# Mutating a minibinder against glycogen synthase

The target is glycogen synthase from Bacillota.

Target sequence: MKVLFASSEAAPFFKTGGLGDVAYALPKELVKQGVDIRVVLPYYSTMPEKYKEQVEELISFRVQVGWKSMYCGIKTLVLEGITYYFIDNKTYFDRSSFYGQLDDGERFGFFSLAICEMMEKIDFIPDVVHVNDWHTAMVPVLLVDKYHWVQAFKDIRKVITIHNIRFQGIFDPVVLSSI

Starting binder: MFKIFGKRFKLEEIDDNVILADPDDDDDDDDMELVLTNLVDVDDPEEFKAFVKAVLKAFDKAVERKNQ

Predicted starting complex, target first:
């Protein structure tokens, strides 16, 4: 089974809390279970220098965000047997924090569009795209809508994990509307 | 049974802090599997094991669905 694991953060590269720890621990465990899993996340400007020296440019292309044509670079490295893909755009990800910017909707909308474009371009079409929280939630929406006619994506299955739910059994429609 | 965005979900509790939510409406080609959790402590072996179990079950259900 091939899985693309999309997250807005992952240790040891970028971490603000438990999602970063999960995004590190879960892929390592899934590899032991025989899953061909690769991780995609933003290339934030706070990348530790030791990893910045190890990343390689894989490909670059343009992503249409509304009326804008935005640069998208794909950087890659392998850490502990896991392939990581970093979505590089300094306009969106060279910021003072990972989250909490006025344009987070556009920033993570770009991230989700870039993930969809990347899958076709890097010859990794997963059986399952696994997204995490609201920052990656547009990926399954885009696959059904914008990328509906892409033959290579027709069999991609979609899983989302929502971390840190405070109300078990109670789900806010606003939370799911960000997908 | 639970409603999220006007869609019905069948809930399965994998652990006290981990729920697998399946779309109960079989006509929706756009459906996805949901894993709902309080923030998982990756250093708690039982909590992490339950989360891994839920994720693997979600992958299997997503692949086995007929709407693709």
């Amino acid at each position: 089974m091939k899985v693309l694991f999309a997250s807005s953060e992952a240790a040891p590269f970028f971490k603000t809390g438990g999602l970063g720890d999960v995004a590190y621990a879960l892929p390592k465990e899934l590899v032991k279970q025989g899953v061909d899993i690769r991780v995609v996340l933003p290339y934030y400007s706070t990348m530790p220098e030791k990893y910045k020296e190890q990343v390689e440019e894989l490909i670059s292309f343009r992503v249409q965000v509304g009326w804008k044509s935005m640069y998208c670079g794909i950087k890659t490295l392998v850490l502990e047997g896991i392939t990581y893909y970093f979505i590089d755009n300094k306009t969106y990800f060279d910021r003072s924090s990972f989250y909490g910017q006025l344009d987070d909707g556009e920033r993570f909308g770009f991230f989700s569009l870039a993930i969809c474009e990347m899958m076709e371009k890097i010859d990794f079409i997963p059986d399952v795209v696994h997204v995490n929280d609201w920052h990656t939630a547009m990926v399954p929406v885009l696959l059904v809508d914008k990328y509906h006619w892409v033959q290579a994506f027709k069999d991609i299955r979609k899983v989302i994990t929502i971390h840190n739910i405070r109300f078990q059994g109670i789900f806010d429609p606003v939370v799911l509307s960000s997908i | 049974m639970f409603k999220i965005f006007g869609k019905r979900f069948k809930l399965e509790e994998i652990d006290d802090n981990v729920i697998l939510a399946d779309p109960d409406d079989d006509d929706d080609d756009d459906d996805m599997e949901l894993v709902l959790t309080n923030l998982v402590d990756v250093d708690d072996p039982e909590e992490f094991k339950a989360f891994v179990k839920a994720v693997l079950k979600a992958f299997d259900k997503a692949v086995e669905r007929k709407n693709q």

All structures and binding effects described here are computed, and none is measured.

## Round 1

I4Q+M32Q+L39V changes binder residues that touch target F171 and L176 (I4), P140, K158, I160 and I179 (M32), and G18 and N164 (L39). Introducing these mutations sharply decreases predicted affinity. Neither glutamine keeps a steady contact, the binder shifts, and its T37 loses backbone hydrogen bonds. Polar amides probably suit these greasy patches poorly.

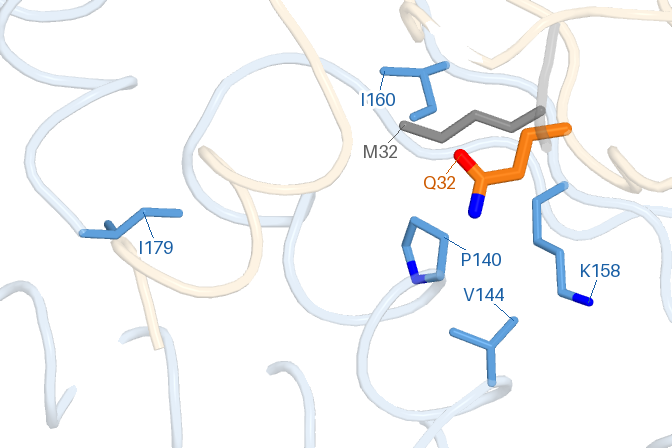
M32Q near target P140, K158, I160 and I179, with the old side chain gray, the new one orange and target residues blue. Each close-up shows one of several predicted models, with close polar atoms joined by dashes; the text goes by what most predictions agree on, which may be fewer bonds.

## Round 2

In F2L+F5Y+F59R, binder F2 starts against target F171, F5 against V175, L176 and S177, and helical F59 among M1, V3, L30, V128, H130 and V159. Here the mutations lower predicted binding. L2 disengages, Y5 moves toward target A137, and R59 retains only M1. The largely nonpolar pocket likely disfavors a charge.

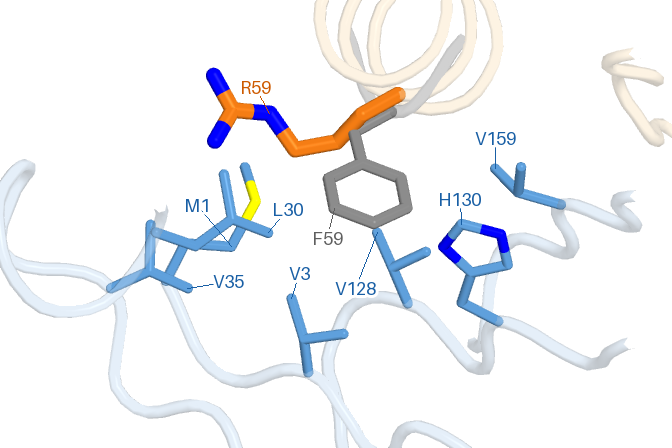
F59R with target M1, V3, L30, V128, H130 and V159.

## Round 3

I4L+F5L+V55W alters binder I4 and F5, both beside target L176, and helical V55, which meets L26 and H130. The set makes the binder a much worse predicted partner. The leucines move to target W134 and V141. W55 hydrogen-bonds to target T161, but neighboring helix contacts disappear, suggesting crowding.

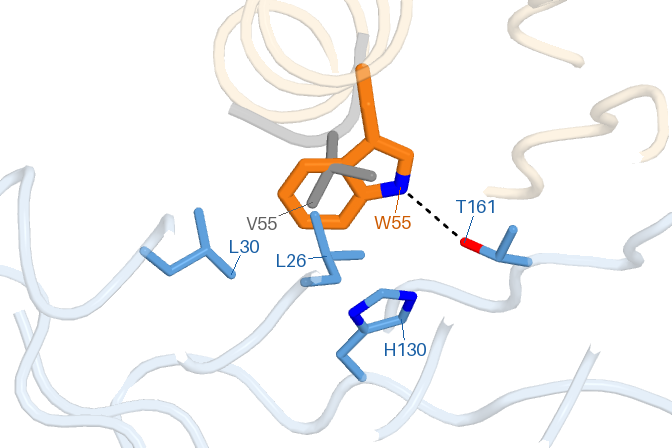
V55W with target L26, L30, H130 and T161.

## Round 4

F51S+A62Q+V63Q changes the binder helix, where F51 rests on target V22, L26 and T161, A62 meets R157, and V63 grazes the surface. Grafting these onto the baseline greatly loosens its predicted grip. No reliable pose emerges, so losing the F51 ring is only a plausible explanation.

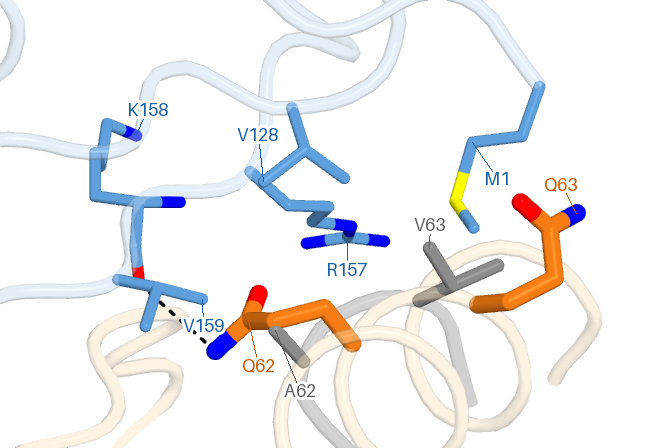
A62Q+V63Q near target M1, V128 and R157.

## Round 5

N17F+D30W+V52H replaces binder N17, which has no stable partner, D30, beside target V144, and V52, beside E29. Introducing them decreases predicted affinity. F17 stays free, W30 meets target V141, and H52 keeps E29. Binder T37 loses a backbone hydrogen bond, perhaps because the added bulk disturbs the fit.

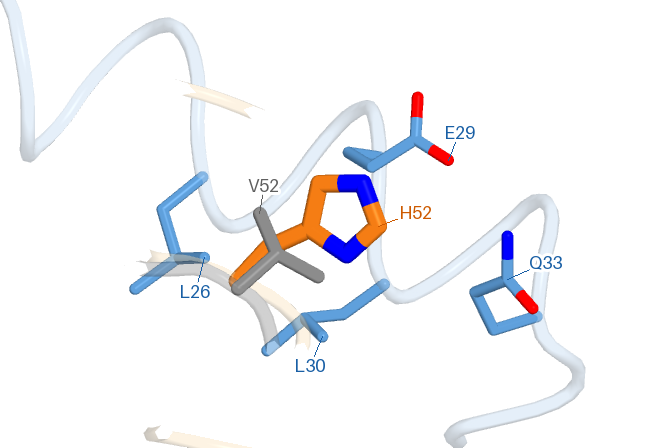
V52H with target L26, E29, L30 and Q33.

## Round 6

E33A+L36M+F51N changes F51 and the binder's pairing strand, where E33 bonds backbone to backbone with target K158 and I160, and L36 touches I162 and F171. Here predicted binding falls steeply. A33 preserves the backbone bonds and M36 finds target I165 and L176, but N51 only brushes L26. As in round 4, a small polar residue probably cannot replace the ring.

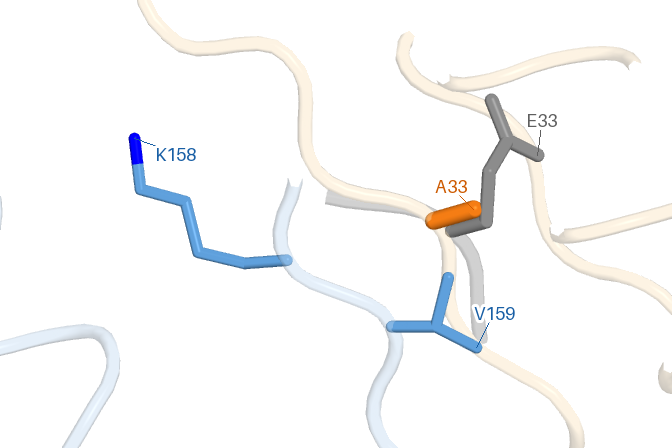
E33A beside target K158 and V159.

## Round 7

I19K+L39H+A62G alters binder I19, currently without steady contact, L39, near target G18 and N164, and A62, against R157. The binder is predicted to bind worse. K19 stays free, H39 gains a backbone bond to target H163, and G62 nearly loses R157. Glycine may also destabilize the helix.

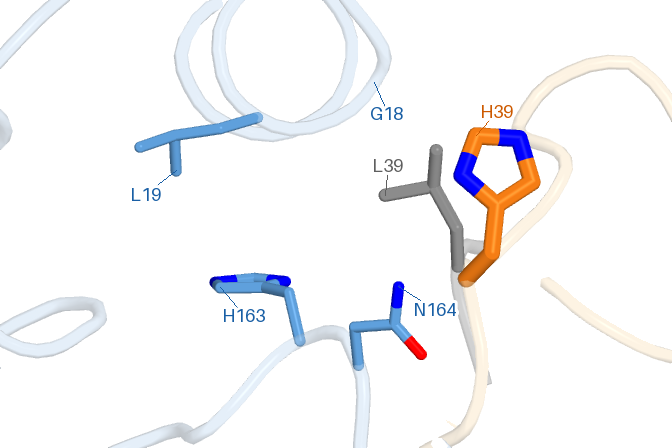
L39H with target G18, L19, H163 and N164.

## Round 8

L36E+F59L+V63A changes binder L36, on target I162 and F171, the pocket-filling F59, and peripheral V63. Grafting them onto the baseline severely weakens its modelled grip, and no pose can be trusted. A charge on a nonpolar patch and an underfilled pocket are both possible causes.

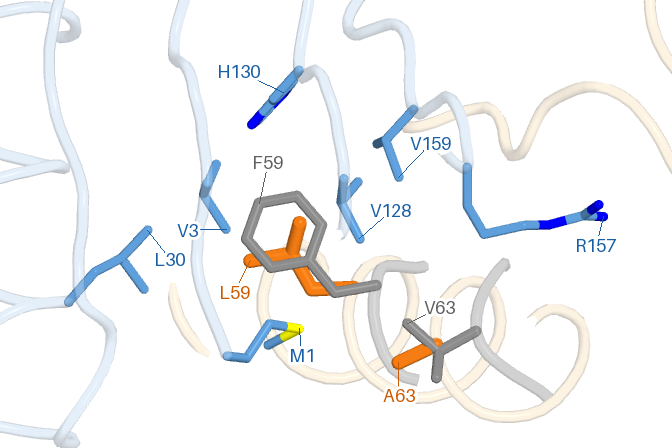
F59L+V63A with target V3, L30, V128, H130 and V159.

## Round 9

In I4V+L34M+L36K, binder I4 and L36 start against target F171, while L34 lies on I160. Introducing the trio decreases predicted affinity. V4 keeps F171, but M34 disengages and K36 scarcely reaches I162. The binder shifts and loses T37 backbone bonds, suggesting that the leucines help seat the strand.

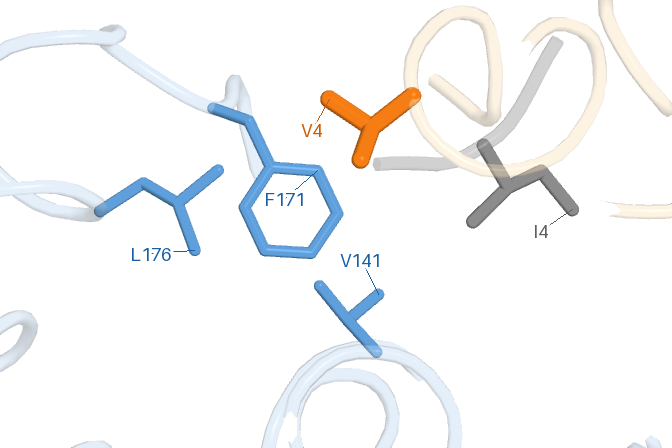
I4V with target V141, F171 and L176, the old binder overlaid on the new pose.

## Round 10

F2V+F5Y+V63I changes binder F2, on target F171, F5, along V175 to S177, and lightly engaged V63. Here predicted binding holds about steady. V2 grazes target L176, Y5 meets I179, and I63 meets V128. These positions seem tolerant, which casts more suspicion on F59R in round 2.

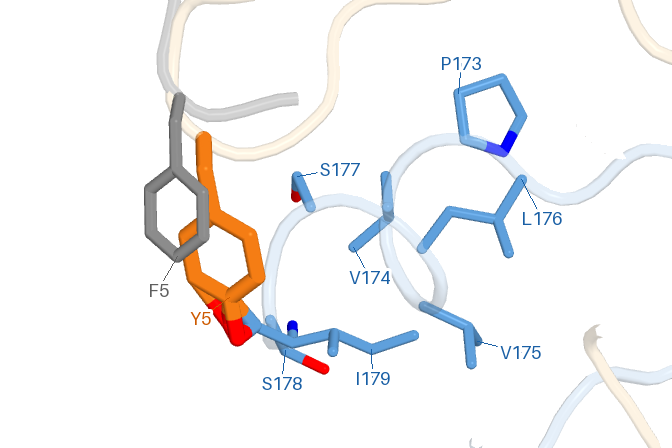
F5Y with target V175, L176, S177 and I179.

## Round 11

L34Y+F48Y+Q68K alters binder L34, on target I160, F48, on A25, L26 and E29, and the free terminal Q68. The binder is expected to bind much as before. Y34 keeps I160, Y48 hydrogen-bonds to the backbone of A25 and L26, and K68 stays free. The new bonds may merely offset lost packing.

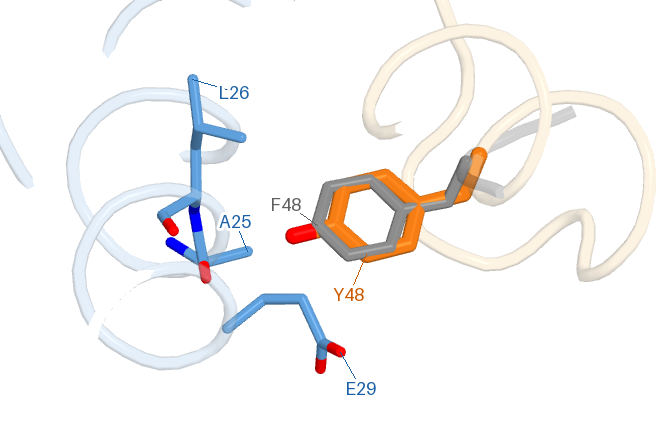
F48Y with target A25, L26 and E29.

## Round 12

L39E+F59Y+K66R changes binder L39, beside target G18 and N164, F59, in the pocket containing H130, and unengaged K66. Grafting them onto the baseline improves its predicted grip, and this becomes the new baseline.

Y59 preserves the ring's packing and hydrogen-bonds to target H130. E39 hydrogen-bonds to target H163 and N164, while R66 forms a salt bridge with D127 and lies against D155 and R157. Adding polar partners while keeping the pocket full probably helps, although no single mutation can claim the gain.

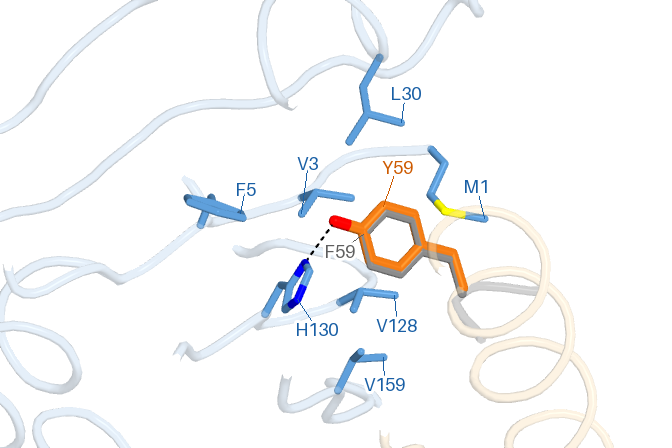
F59Y with target M1, V3, L30, V128, H130 and V159.

## Round 13

F2M+L36R+V52Q replaces binder F2, now grazing target I170 and F171, L36, on I162, I165 and F171, and V52, on E29. Introducing them greatly decreases predicted affinity. M2 remains marginal and Q52 adds target L26, but R36 hardly touches I162 and the binder shifts. Charge again appears ill-suited to position 36.

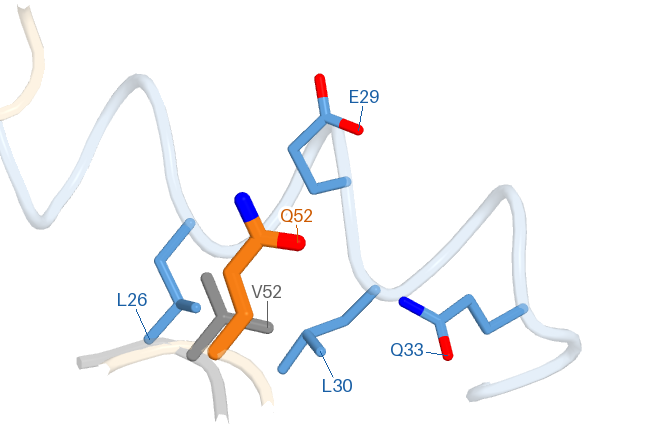
V52Q with target L26, E29, L30 and Q33.

## Round 14

K3E+K7R+E33I changes two unengaged binder lysines and E33, whose backbone pairs with target K158 and I160. Here predicted binding stays about level, and the baseline stands. E3 and R7 remain free, and I33 keeps the pairing, probably because those bonds need no particular side chain.

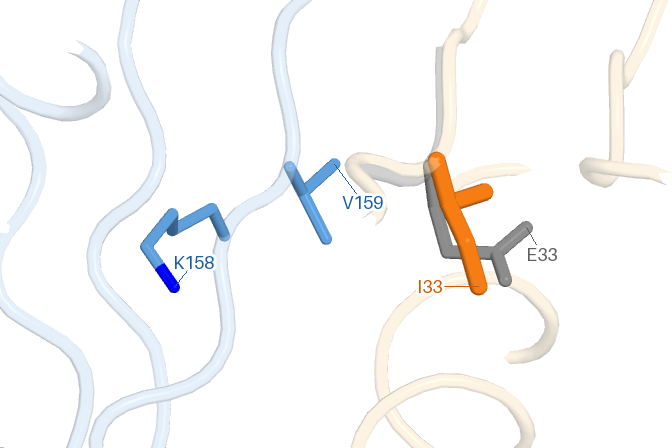
E33I beside target K158 and V159.

## Round 15

In T37N+V40L+V63W, binder T37 starts hydrogen-bonded to target I162 and I165, V40 brushes V22, and V63 touches M1. The set makes predicted binding far worse. L40 remains marginal and W63 adds target D127. N37 bonds to target H163 but loses I165, and neighboring loop contacts vanish. Branched threonine may better support the strand's shape.

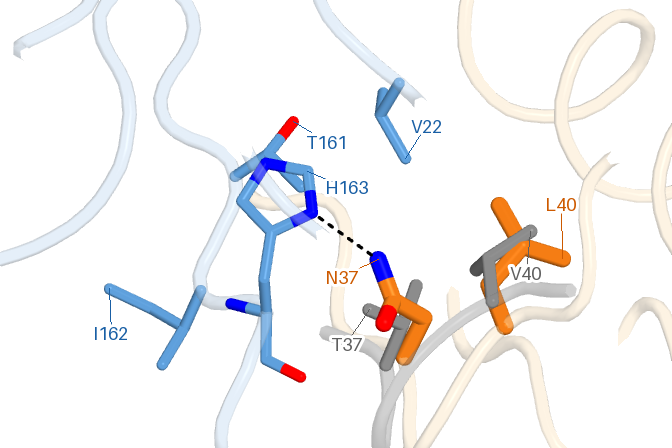
T37N+V40L with target V22, T161, I162 and H163.

## Round 16

F5V+L36E+F48S changes binder F5, now on target V141, L36, on I162, I165 and F171, and F48, on A25, L26 and E29. Grafting them onto the baseline drastically loosens its predicted grip. V5 and S48 disengage, E36 makes only glancing contact, and the binder shifts. Lost hydrophobic packing is the likely cause.

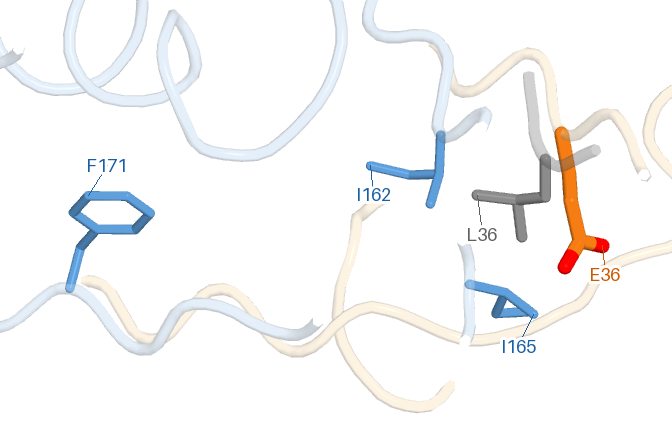
L36E with target I162, I165 and F171.

## Round 17

K7R+E33I+V52T alters binder K7, which is free, E33, paired with target K158 and I160, and V52, on E29. Introducing them increases predicted affinity, giving a new baseline. R7 stays free, I33 stays paired, T52 meets target L26, and binder N38 gains a bond to the F167 backbone.

Round 14 shares two of these mutations, which points toward V52T, though that round also includes K3E. Threonine's compact shape may fit better than histidine or glutamine, but the contacts do not clearly explain the gain.

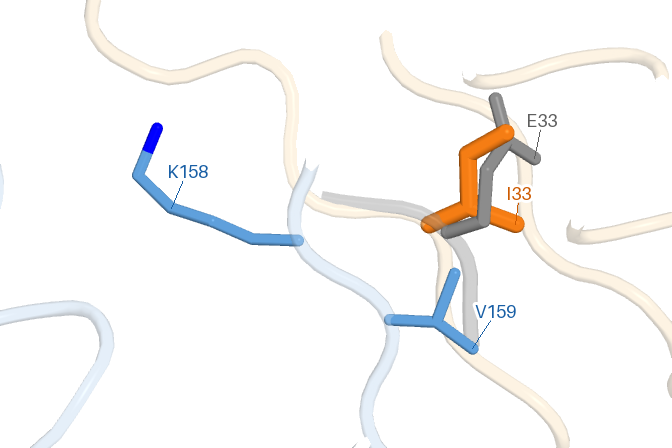
E33I next to target K158 and V159.

## Round 18

E13D+V18E+I19K changes binder E13, grazing target G169 and I170, V18, grazing F167, and I19, now against F167, I170 and V175. Here predicted binding drops sharply. All three positions lose contact, and binder T37 loses its bond to target I165. The new charges probably disrupt a hydrophobic patch or the binder's own sheet.

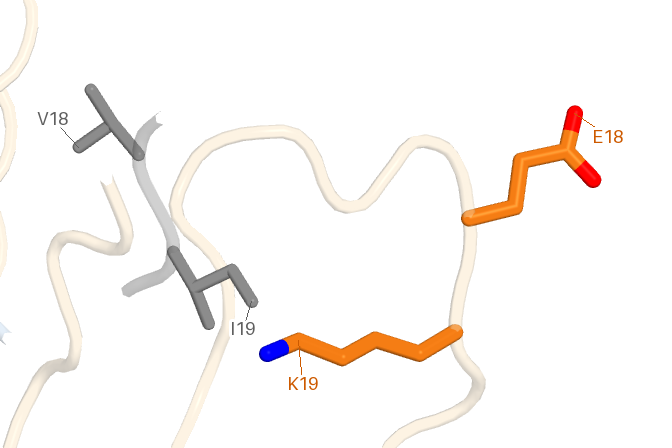
I19K+V18E, with the old binder overlaid on the new pose and no target residue near enough to draw.

## The resulting design

The best design comes from round 17 and carries K7R+E33I+L39E+V52T+F59Y+K66R. It is predicted to bind better than the starting binder, with a confidently modelled interface.

Final binder: MFKIFGRRFKLEEIDDNVILADPDDDDDDDDMILVLTNEVDVDDPEEFKAFTKAVLKAYDKAVERRNQ

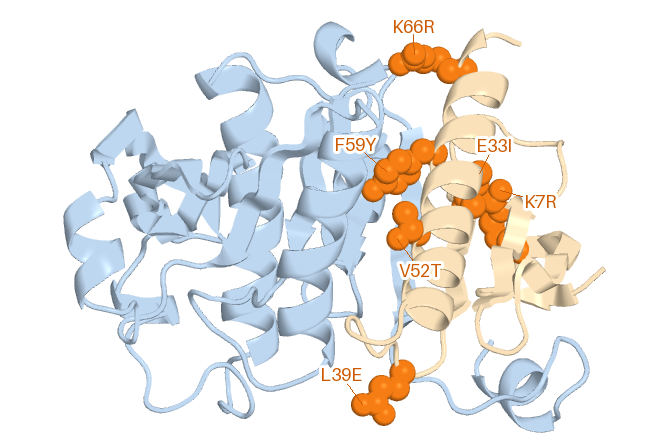
The final complex, with the target pale blue, the binder pale orange and mutated side chains as orange spheres.

## What the target wants

The predictions favor a binder strand at positions 33 to 37, paired with the target backbone from K158 to I165. Position 33 tolerates isoleucine in place of glutamate, while 36 is best left as leucine and 37 as threonine. Nonpolar M32, L34 and I19 cover nearby hydrophobic target surface.

On the binder helix, they favor aromatic rings at 48 and 51 and compact residues at 52 and 55, facing the region around target L26. The best design also combines Y59, bonded to target H130, with R66, opposite target D127, and E39 in the loop after the strand.

Because the mutations come in groups, individual effects remain inferences. The patterns to avoid are charge at binder positions 19, 36 and 59, small polar replacements at 48 and 51, and tryptophan at 55.